# Designing a minibinder against a Mucilaginibacter dehydratase

The target is a 3-hydroxyacyl-[acyl-carrier-protein] dehydratase from Mucilaginibacter, a member of an enzyme family used in bacterial fatty acid synthesis.

Target sequence, possibly one domain of the protein: MLKDSLYTVNALKHADQQIEAMLVLHPGHAIFKGHYPTQPVLPGACMLQMIKEVLEQALDRQLQLIKAGQIKFLNMIDPEKNAEVGMLIKYIPEDNLLKVTATLTTADGAACKLQGMFQLN

The site spans a helical patch, a run of strand residues and nearby loops, including the target's N-terminus. The binder is a helical protein of 90 residues.

Starting design: MSEEEEVIELKFAIKEFKADLKNLLKGFKKNPDPEGAVEALRIIFDVFRELLRILAKLKDSEEYEKFFKKQEKAAKKIEKEFEEIAEKNQ

The predicted pose of the binder on its target:
Amino acid sequence: MLKDSLYTVNALKHADQQIEAMLVLHPGHAIFKGHYPTQPVLPGACMLQMIKEVLEQALDRQLQLIKAGQIKFLNMIDPEKNAEVGMLIKYIPEDNLLKVTATLTTADGAACKLQGMFQLN
Amino acid sequence: MSEEEEVIELKFAIKEFKADLKNLLKGFKKNPDPEGAVEALRIIFDVFRELLRILAKLKDSEEYEKFFKKQEKAAKKIEKEFEEIAEKNQ
Repeated sequence: MLKDSLYTVNALKHADQQIEAMLVLHPGHAIFKGHYPTQPVLPGACMLQMIKEVLEQALDRQLQLIKAGQIKFLNMIDPEKNAEVGMLIKYIPEDNLLKVTATLTTADGAACKLQGMFQLN
Repeated sequence: MSEEEEVIELKFAIKEFKADLKNLLKGFKKNPDPEGAVEALRIIFDVFRELLRILAKLKDSEEYEKFFKKQEKAAKKIEKEFEEIAEKNQ
């Protein structure tokens, strides 16, 4: 799990099928030594995994991404410059599926947007 | 959004994650930190393969077979290099 290794969840509010979270990245994580030695950059795959992990925490359920109608990487995140990441997740349950929209935001603006579907396991 | 737009965005993300994996492997060969690196690389690799699986459900055309074969070949190579890093630091 990336949670409590790459980042911590400092605040999480879950109400009305909406999750608002404040995450703090750990710039000293080993991944940033390799990505990249001259400037740390949070990989886009980590952003998707973080969305999944926060959603799993808020719902107390295991999830699998099964559809990704939109995936946009709008800005790089340098954890030394922007360690605080805001996450907004909205979801609509349909049987064992969740329609999800998620946005990651820093002081520099939106970094990632996802529209997709997760399956409850 | 149309299915064609979804496919374009998925292909872009898949290519970006593959590049991230290659860059991470290259960086870790120069500065080994295998326990932290191995877990993160495994997670990124799993996300990359998950997107490939999603795209495969959308496209079964002959045109996309070359794309899938190329990504699968890259995935096997990445997995091998991954295991080599883990082995050196056991």

Every structure and binding outcome described here comes from computational prediction, and none has been measured.

At the start, binder helix 1 runs from target strand residues A68 to F73, past target A45 and L48, to target I31 and H35. Helix 2 returns by way of target M1 and L2 to target L65. Each mutant is built on and compared with the reference, the best design so far, which is initially the starting design. Substitutions are always in the binder, and target residues are labelled as such.

## The strand contacts and the start of helix 2

E6L+E50R leaves predicted binding about the same. In helix 1, L6 lies against target A68 and G69 just as the glutamate does. In helix 2, R50 keeps the contact with target L65 and adds hydrogen bonds to that residue's backbone and to target Q64. Elsewhere, binder L51 gains target L48, while binder E9 loses target Q70. The new hydrogen bonds bring no net benefit, perhaps because they replace equally good bonds to water.

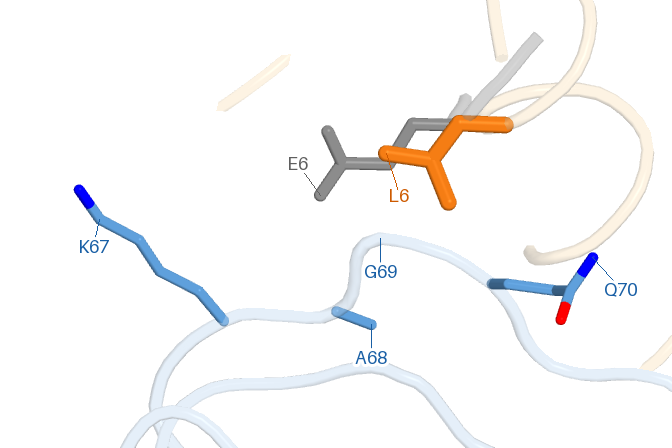
E6L near target K67, A68, G69 and Q70, with the old side chain gray, the new one orange and target residues blue. Each close-up shows one of several predicted models, with close polar atoms joined by dashes; the text counts only contacts that most of the models share.

G36M also makes no appreciable difference to the prediction. The glycine, early in helix 2, only grazes target H29, and methionine merely brushes target S5 and H29. Binder L51 again reaches target L48. There seems to be room for a long side chain at position 36, though methionine finds little to grip.

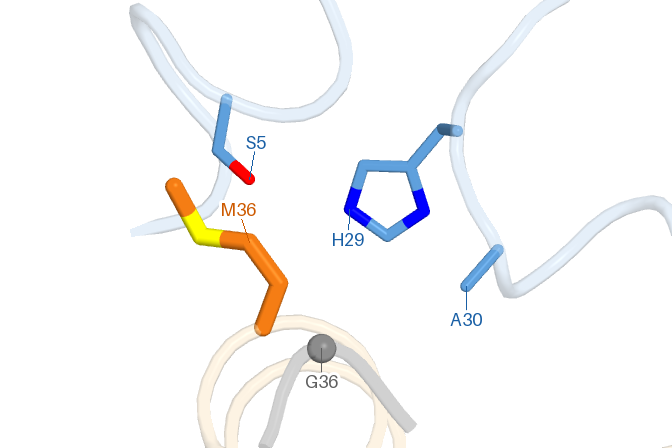
G36M beside target S5, H29 and A30.

E6D+E9F is predicted to weaken binding. The shorter D6 keeps target G69 but loses target A68. F9 still rests against target Q70 and K72, but its ring cannot reproduce the glutamate's salt bridge with target K72 or its hydrogen bond to the backbone of target I71. Binder L51 gains target L48. Either substitution, or both, could account for the loss.

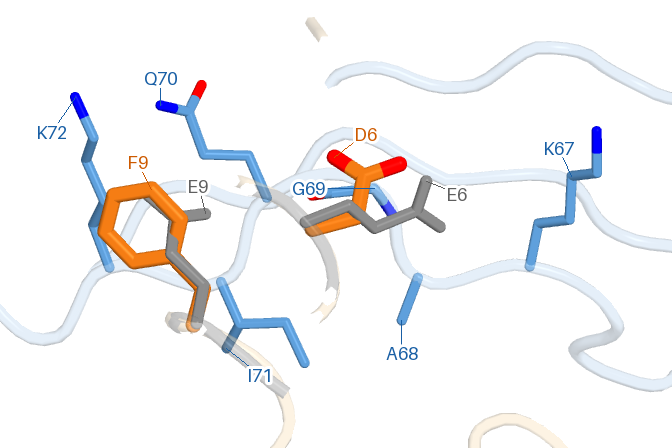
E9F and E6D along target residues K67 to K72.

## The central helical patch and its flanks

With I43K+E50W, the model predicts a large loss. In the reference, I43 of helix 2 sits against target M1, L2 and Q49, and E50 lies against target L65. The mutant cannot be placed reliably on the target, so its contacts are unknown. Putting a charge into the partly nonpolar surroundings of position 43 is a plausible cause, although the bulky tryptophan may contribute.

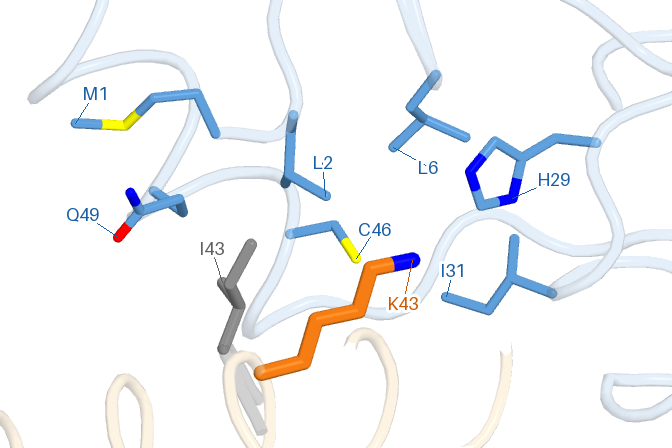
I43K laid onto the reference pose, near target M1, L2, C46 and Q49.

F17E is far less likely to bind, by the model. The phenylalanine projects from the middle of helix 1 onto target G44, A45, L48 and F73, and with glutamate there, no trustworthy arrangement of the complex emerges. This nonpolar patch probably needs a hydrophobic partner. A carboxylate buried against it would have to shed its water with no opposite charge to compensate.

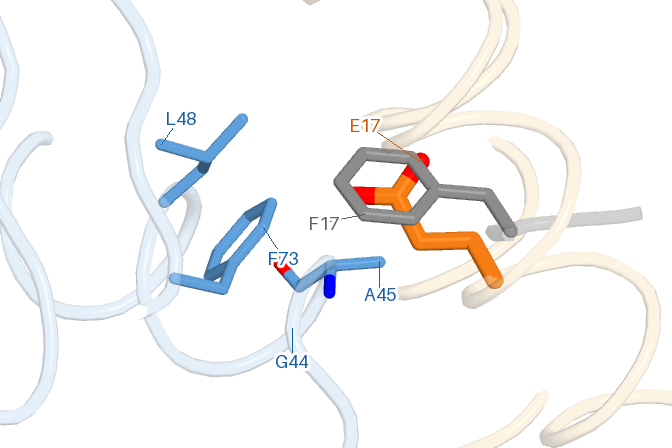
F17E superimposed on the reference pose, with target G44, A45, L48 and F73.

For M1E+E50K, predicted binding holds steady. Binder M1 touches target Q70, whereas E1 has no lasting partner. K50 only skims target Q64 and L65, loosening the glutamate's contact with the latter, and binder L51 picks up target L48. Tolerance of a charge reversal at position 50 and a lost contact at position 1 suggests that both are peripheral.

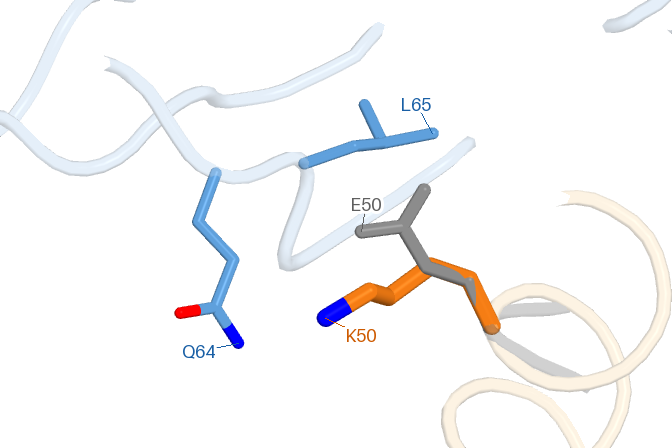
E50K next to target Q64 and L65.

I43T gives a predicted loss. Threonine retains target L2 and Q49 but no longer reaches target M1, and binder M1 and E9 both lose target Q70. Like isoleucine, threonine branches at its beta carbon, but it is smaller and carries a hydroxyl. That polar group may be poorly suited to lying against a leucine.

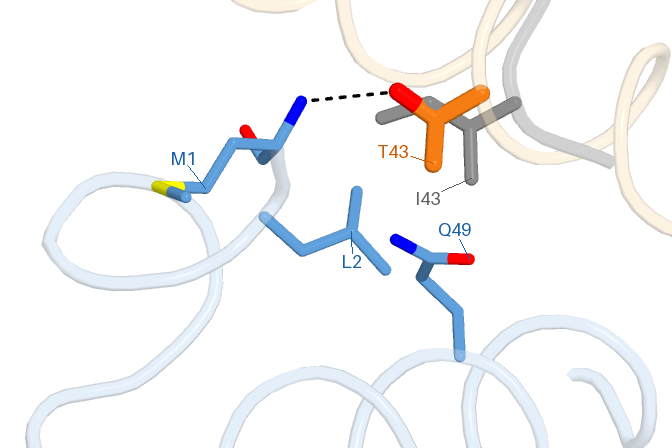
I43T with target M1, L2 and Q49.

M1H+G36L comes out level with the reference in the model. H1 gives up the methionine's contact with target Q70, while L36 settles against target H29, which glycine hardly reaches. Binder L51 meets target L48 once more. Extra nonpolar contact at position 36 appears to be worth little, unless the change at position 1 masks a benefit.

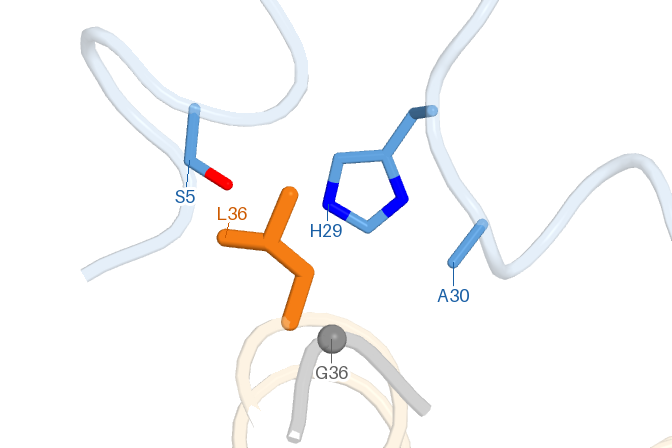
G36L near target S5, H29 and A30.

L10H+V47T is predicted to weaken binding greatly. In the reference, L10 of helix 1 lightly touches target A68 and I71, and V47 of helix 2 rests on target A45 and L48. The model finds no dependable placement for the mutant. Both substitutions make hydrophobic positions more polar, which could disturb the interface or the binder's own core, and their effects cannot be separated.

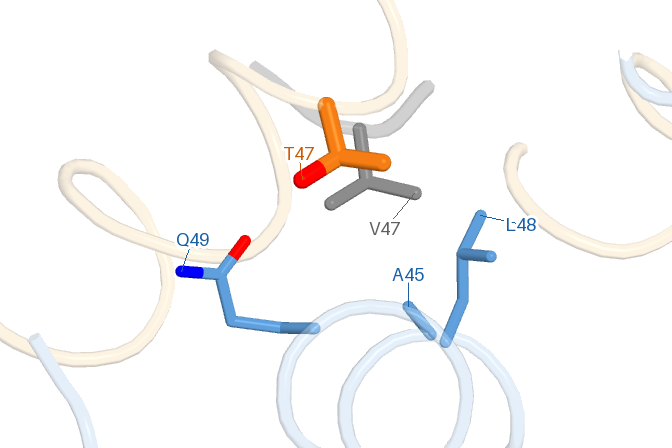
V47T facing target A45, L48 and Q49.

## The two ends of helix 1 and their surroundings

E9R is neutral for predicted binding. Arginine stays against target Q70 and K72, but it loses the hydrogen bond to the backbone of target I71 and replaces the salt bridge with a like charge near target K72. Binder L51 adds target L48. The glutamate's polar contacts therefore look dispensable, and their removal alone is unlikely to explain the result for E6D+E9F.

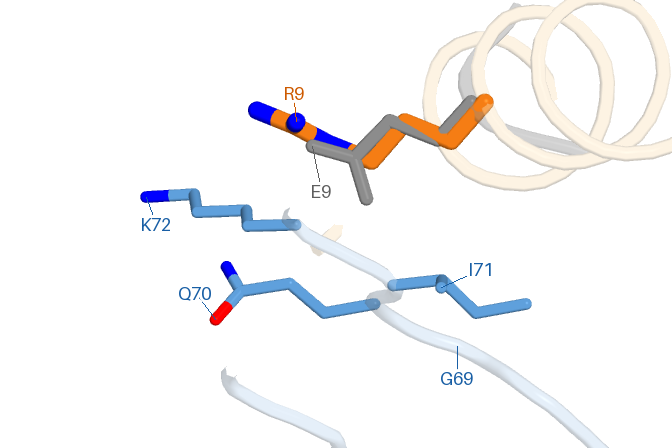
E9R alongside target G69, Q70, I71 and K72.

F28H+I43V brings a predicted gain and becomes the reference, so both substitutions carry forward. At the end of helix 1, F28 lies on target A30 and I31, whereas H28 makes no persistent target contact. V43 keeps target L2 and Q49 while losing target M1, and binder A37 now meets target A30.

Valine and threonine have similar shapes and touch the same target residues here, which suggests that position 43 depends more on nonpolar character than on reach. Still, neither substitution is tested alone, and the contacts do not clearly explain the gain.

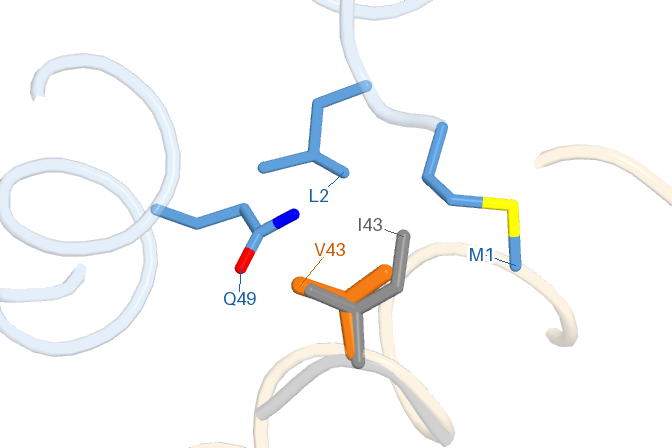
I43V beside target M1, L2 and Q49.

## Helix 3 and the margins of the interface

E84K has essentially no effect on predicted binding. This helix 3 position has no sustained contact with the target as either glutamate or lysine, which probably explains why its charge can be reversed. Binder E9 gains packing against target K72, to no evident benefit.

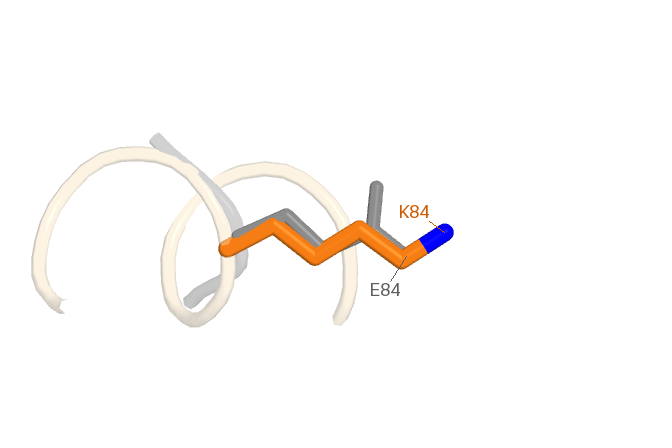
E84K, with no target residue close enough to be drawn.

L10V makes the design less likely to bind, by the model. Both leucine and valine only brush target A68 and I71, though binder E9 loses target Q70 in the mutant. Such small changes explain little. Leucine may support the binder's own structure, since it favors a helix more than beta-branched valine does.

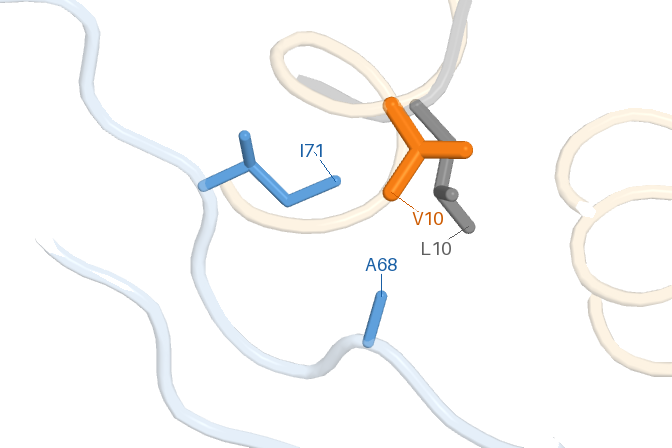
L10V near target A68 and I71.

D33S produces a large predicted loss. D33 sits in the loop between helices 1 and 2 and touches target A30 in the reference, while the serine mutant has no reliable bound position. That contact hardly accounts for so large an effect. The aspartate may shape the loop or supply a useful negative charge, as its salt bridge with target K33 in the starting design hints.

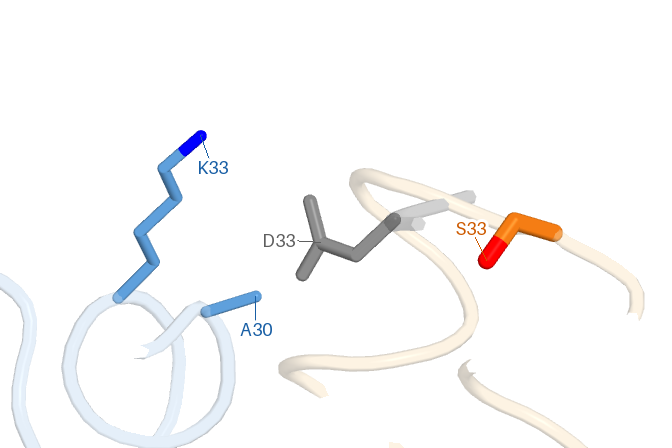
D33S laid onto the reference pose, with target A30 and K33.

L10I is predicted to weaken binding. Isoleucine presses more firmly on target A68 but gives up the light touch on target I71. Binder E6 gains a hydrogen bond to the backbone of target A68, and binder E9 packs against target K72, so added contacts here accompany a poorer result. Together with L10V, this suggests that beta branching fits position 10 badly, even when the side chain stays hydrophobic.

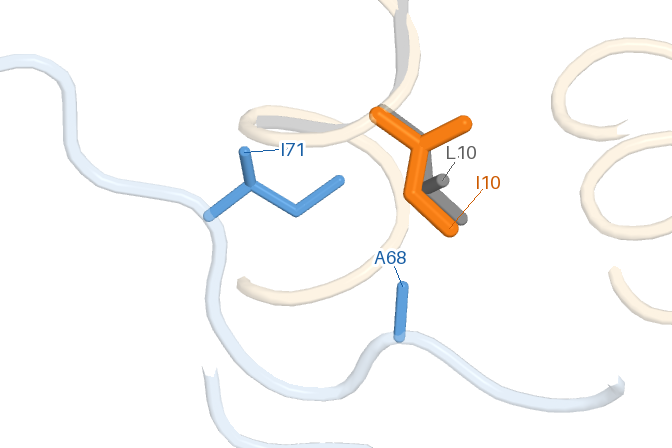
L10I beside target A68 and I71.

## The target-facing side of helix 2

A40W leads to a predicted loss. Alanine contacts target I31, and tryptophan spreads over target H29, A30 and I31. Its neighbors rearrange: binder I44 trades target P43 and A45 for target I31, binder A37 loses target A30, and binder V47 gains target Q49. The large ring seems to win its own contacts at the expense of how helix 2 sits on the central patch.

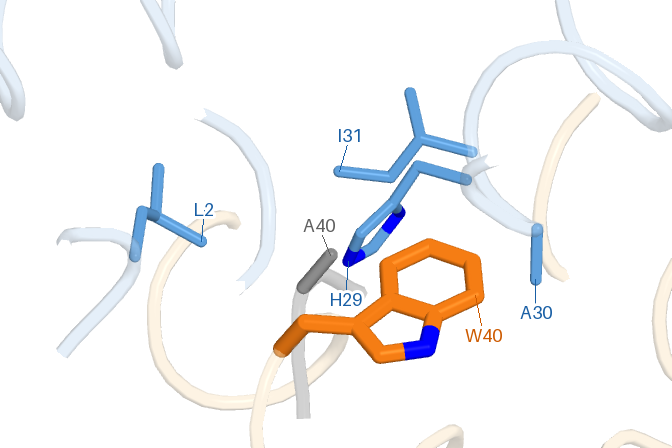
A40W with target L2, H29, A30 and I31.

G36E is predicted to strengthen binding, and it joins F28H+I43V in the reference. Where glycine scarcely reaches target H29, glutamate lies against target H29 and A30 and forms a hydrogen bond to the latter's backbone. Binder P34 replaces binder D33 against target A30, binder L41 gains target I31, and binder E9 packs against target K72. Methionine and leucine side chains offer no comparable hydrogen bond, so this polar anchor plausibly explains why glutamate fares better.

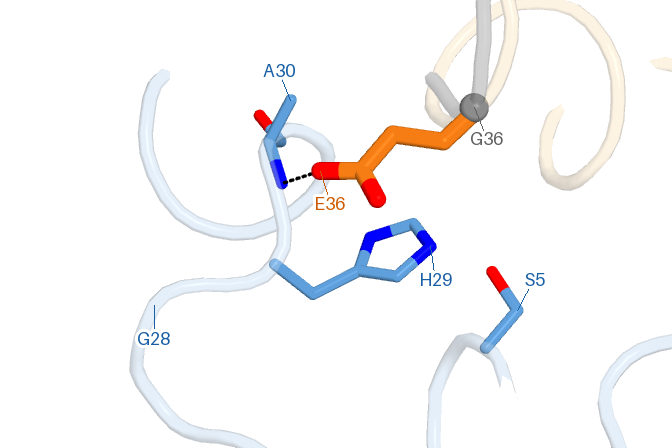
G36E near target S5, G28, H29 and A30.

G27K+V47I is much less likely to bind, by the model, and is not kept. In helix 1, G27 has no regular target partner, while K27 grazes target G34 and H35. I47 keeps the valine's contacts with target A45 and L48 and adds target Q49. Meanwhile, binder D20 loses its hydrogen bond to target Y36, and binder L24 loses target G34. Added bulk at either position could ease helix 1 away from this target loop, but the blame cannot be assigned to one.

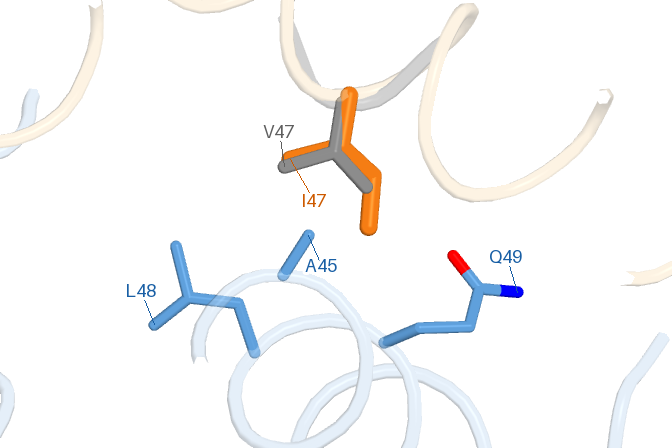
V47I facing target A45, L48 and Q49.

## The whole interface

The best design overall is F28H+G36E+I43V. It is predicted to bind better than the starting design, and its interface is modelled with confidence.

Final design: MSEEEEVIELKFAIKEFKADLKNLLKGHKKNPDPEEAVEALRVIFDVFRELLRILAKLKDSEEYEKFFKKQEKAAKKIEKEFEEIAEKNQ

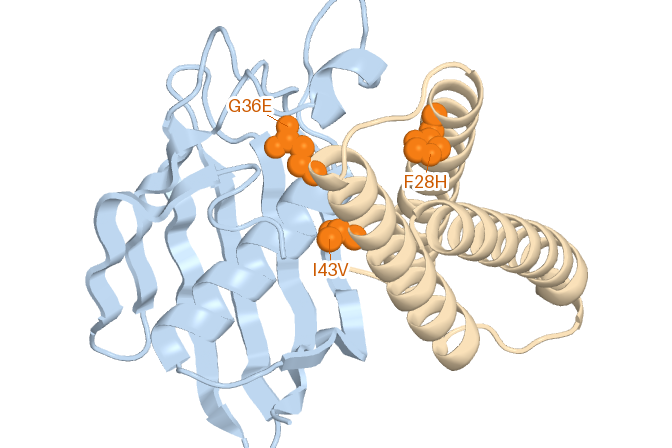
The final complex, with the target pale blue, the binder pale orange and side chains that differ from the start shown as orange spheres.

The predictions favor a closely fitted hydrophobic center. Binder F17 covers target G44, A45, L48 and F73, with binder V47 beside it on target A45 and L48, and a nonpolar valine or isoleucine at position 43 against target L2 and Q49. Binder L24, I44, L51 and I54 extend this surface, and binder D20 forms hydrogen bonds to target H35 and Y36, although these positions are not tested by substitution.

Around that center, the predictions favor glutamate at binder position 36 to reach the backbone of target A30, a small alanine at 40, aspartate at 33 and leucine at 10. Histidine at 28 is supported only in combination with V43. Binder positions 1, 9, 50 and 84 look more permissive.

The changes to avoid, by the model, are a negative charge at binder position 17, a polar side chain at 43, beta branching at 10, serine at 33 and a bulky ring at 40. Replacing binder V47 also calls for caution: both mutants that do so give large predicted losses, although each carries a second substitution.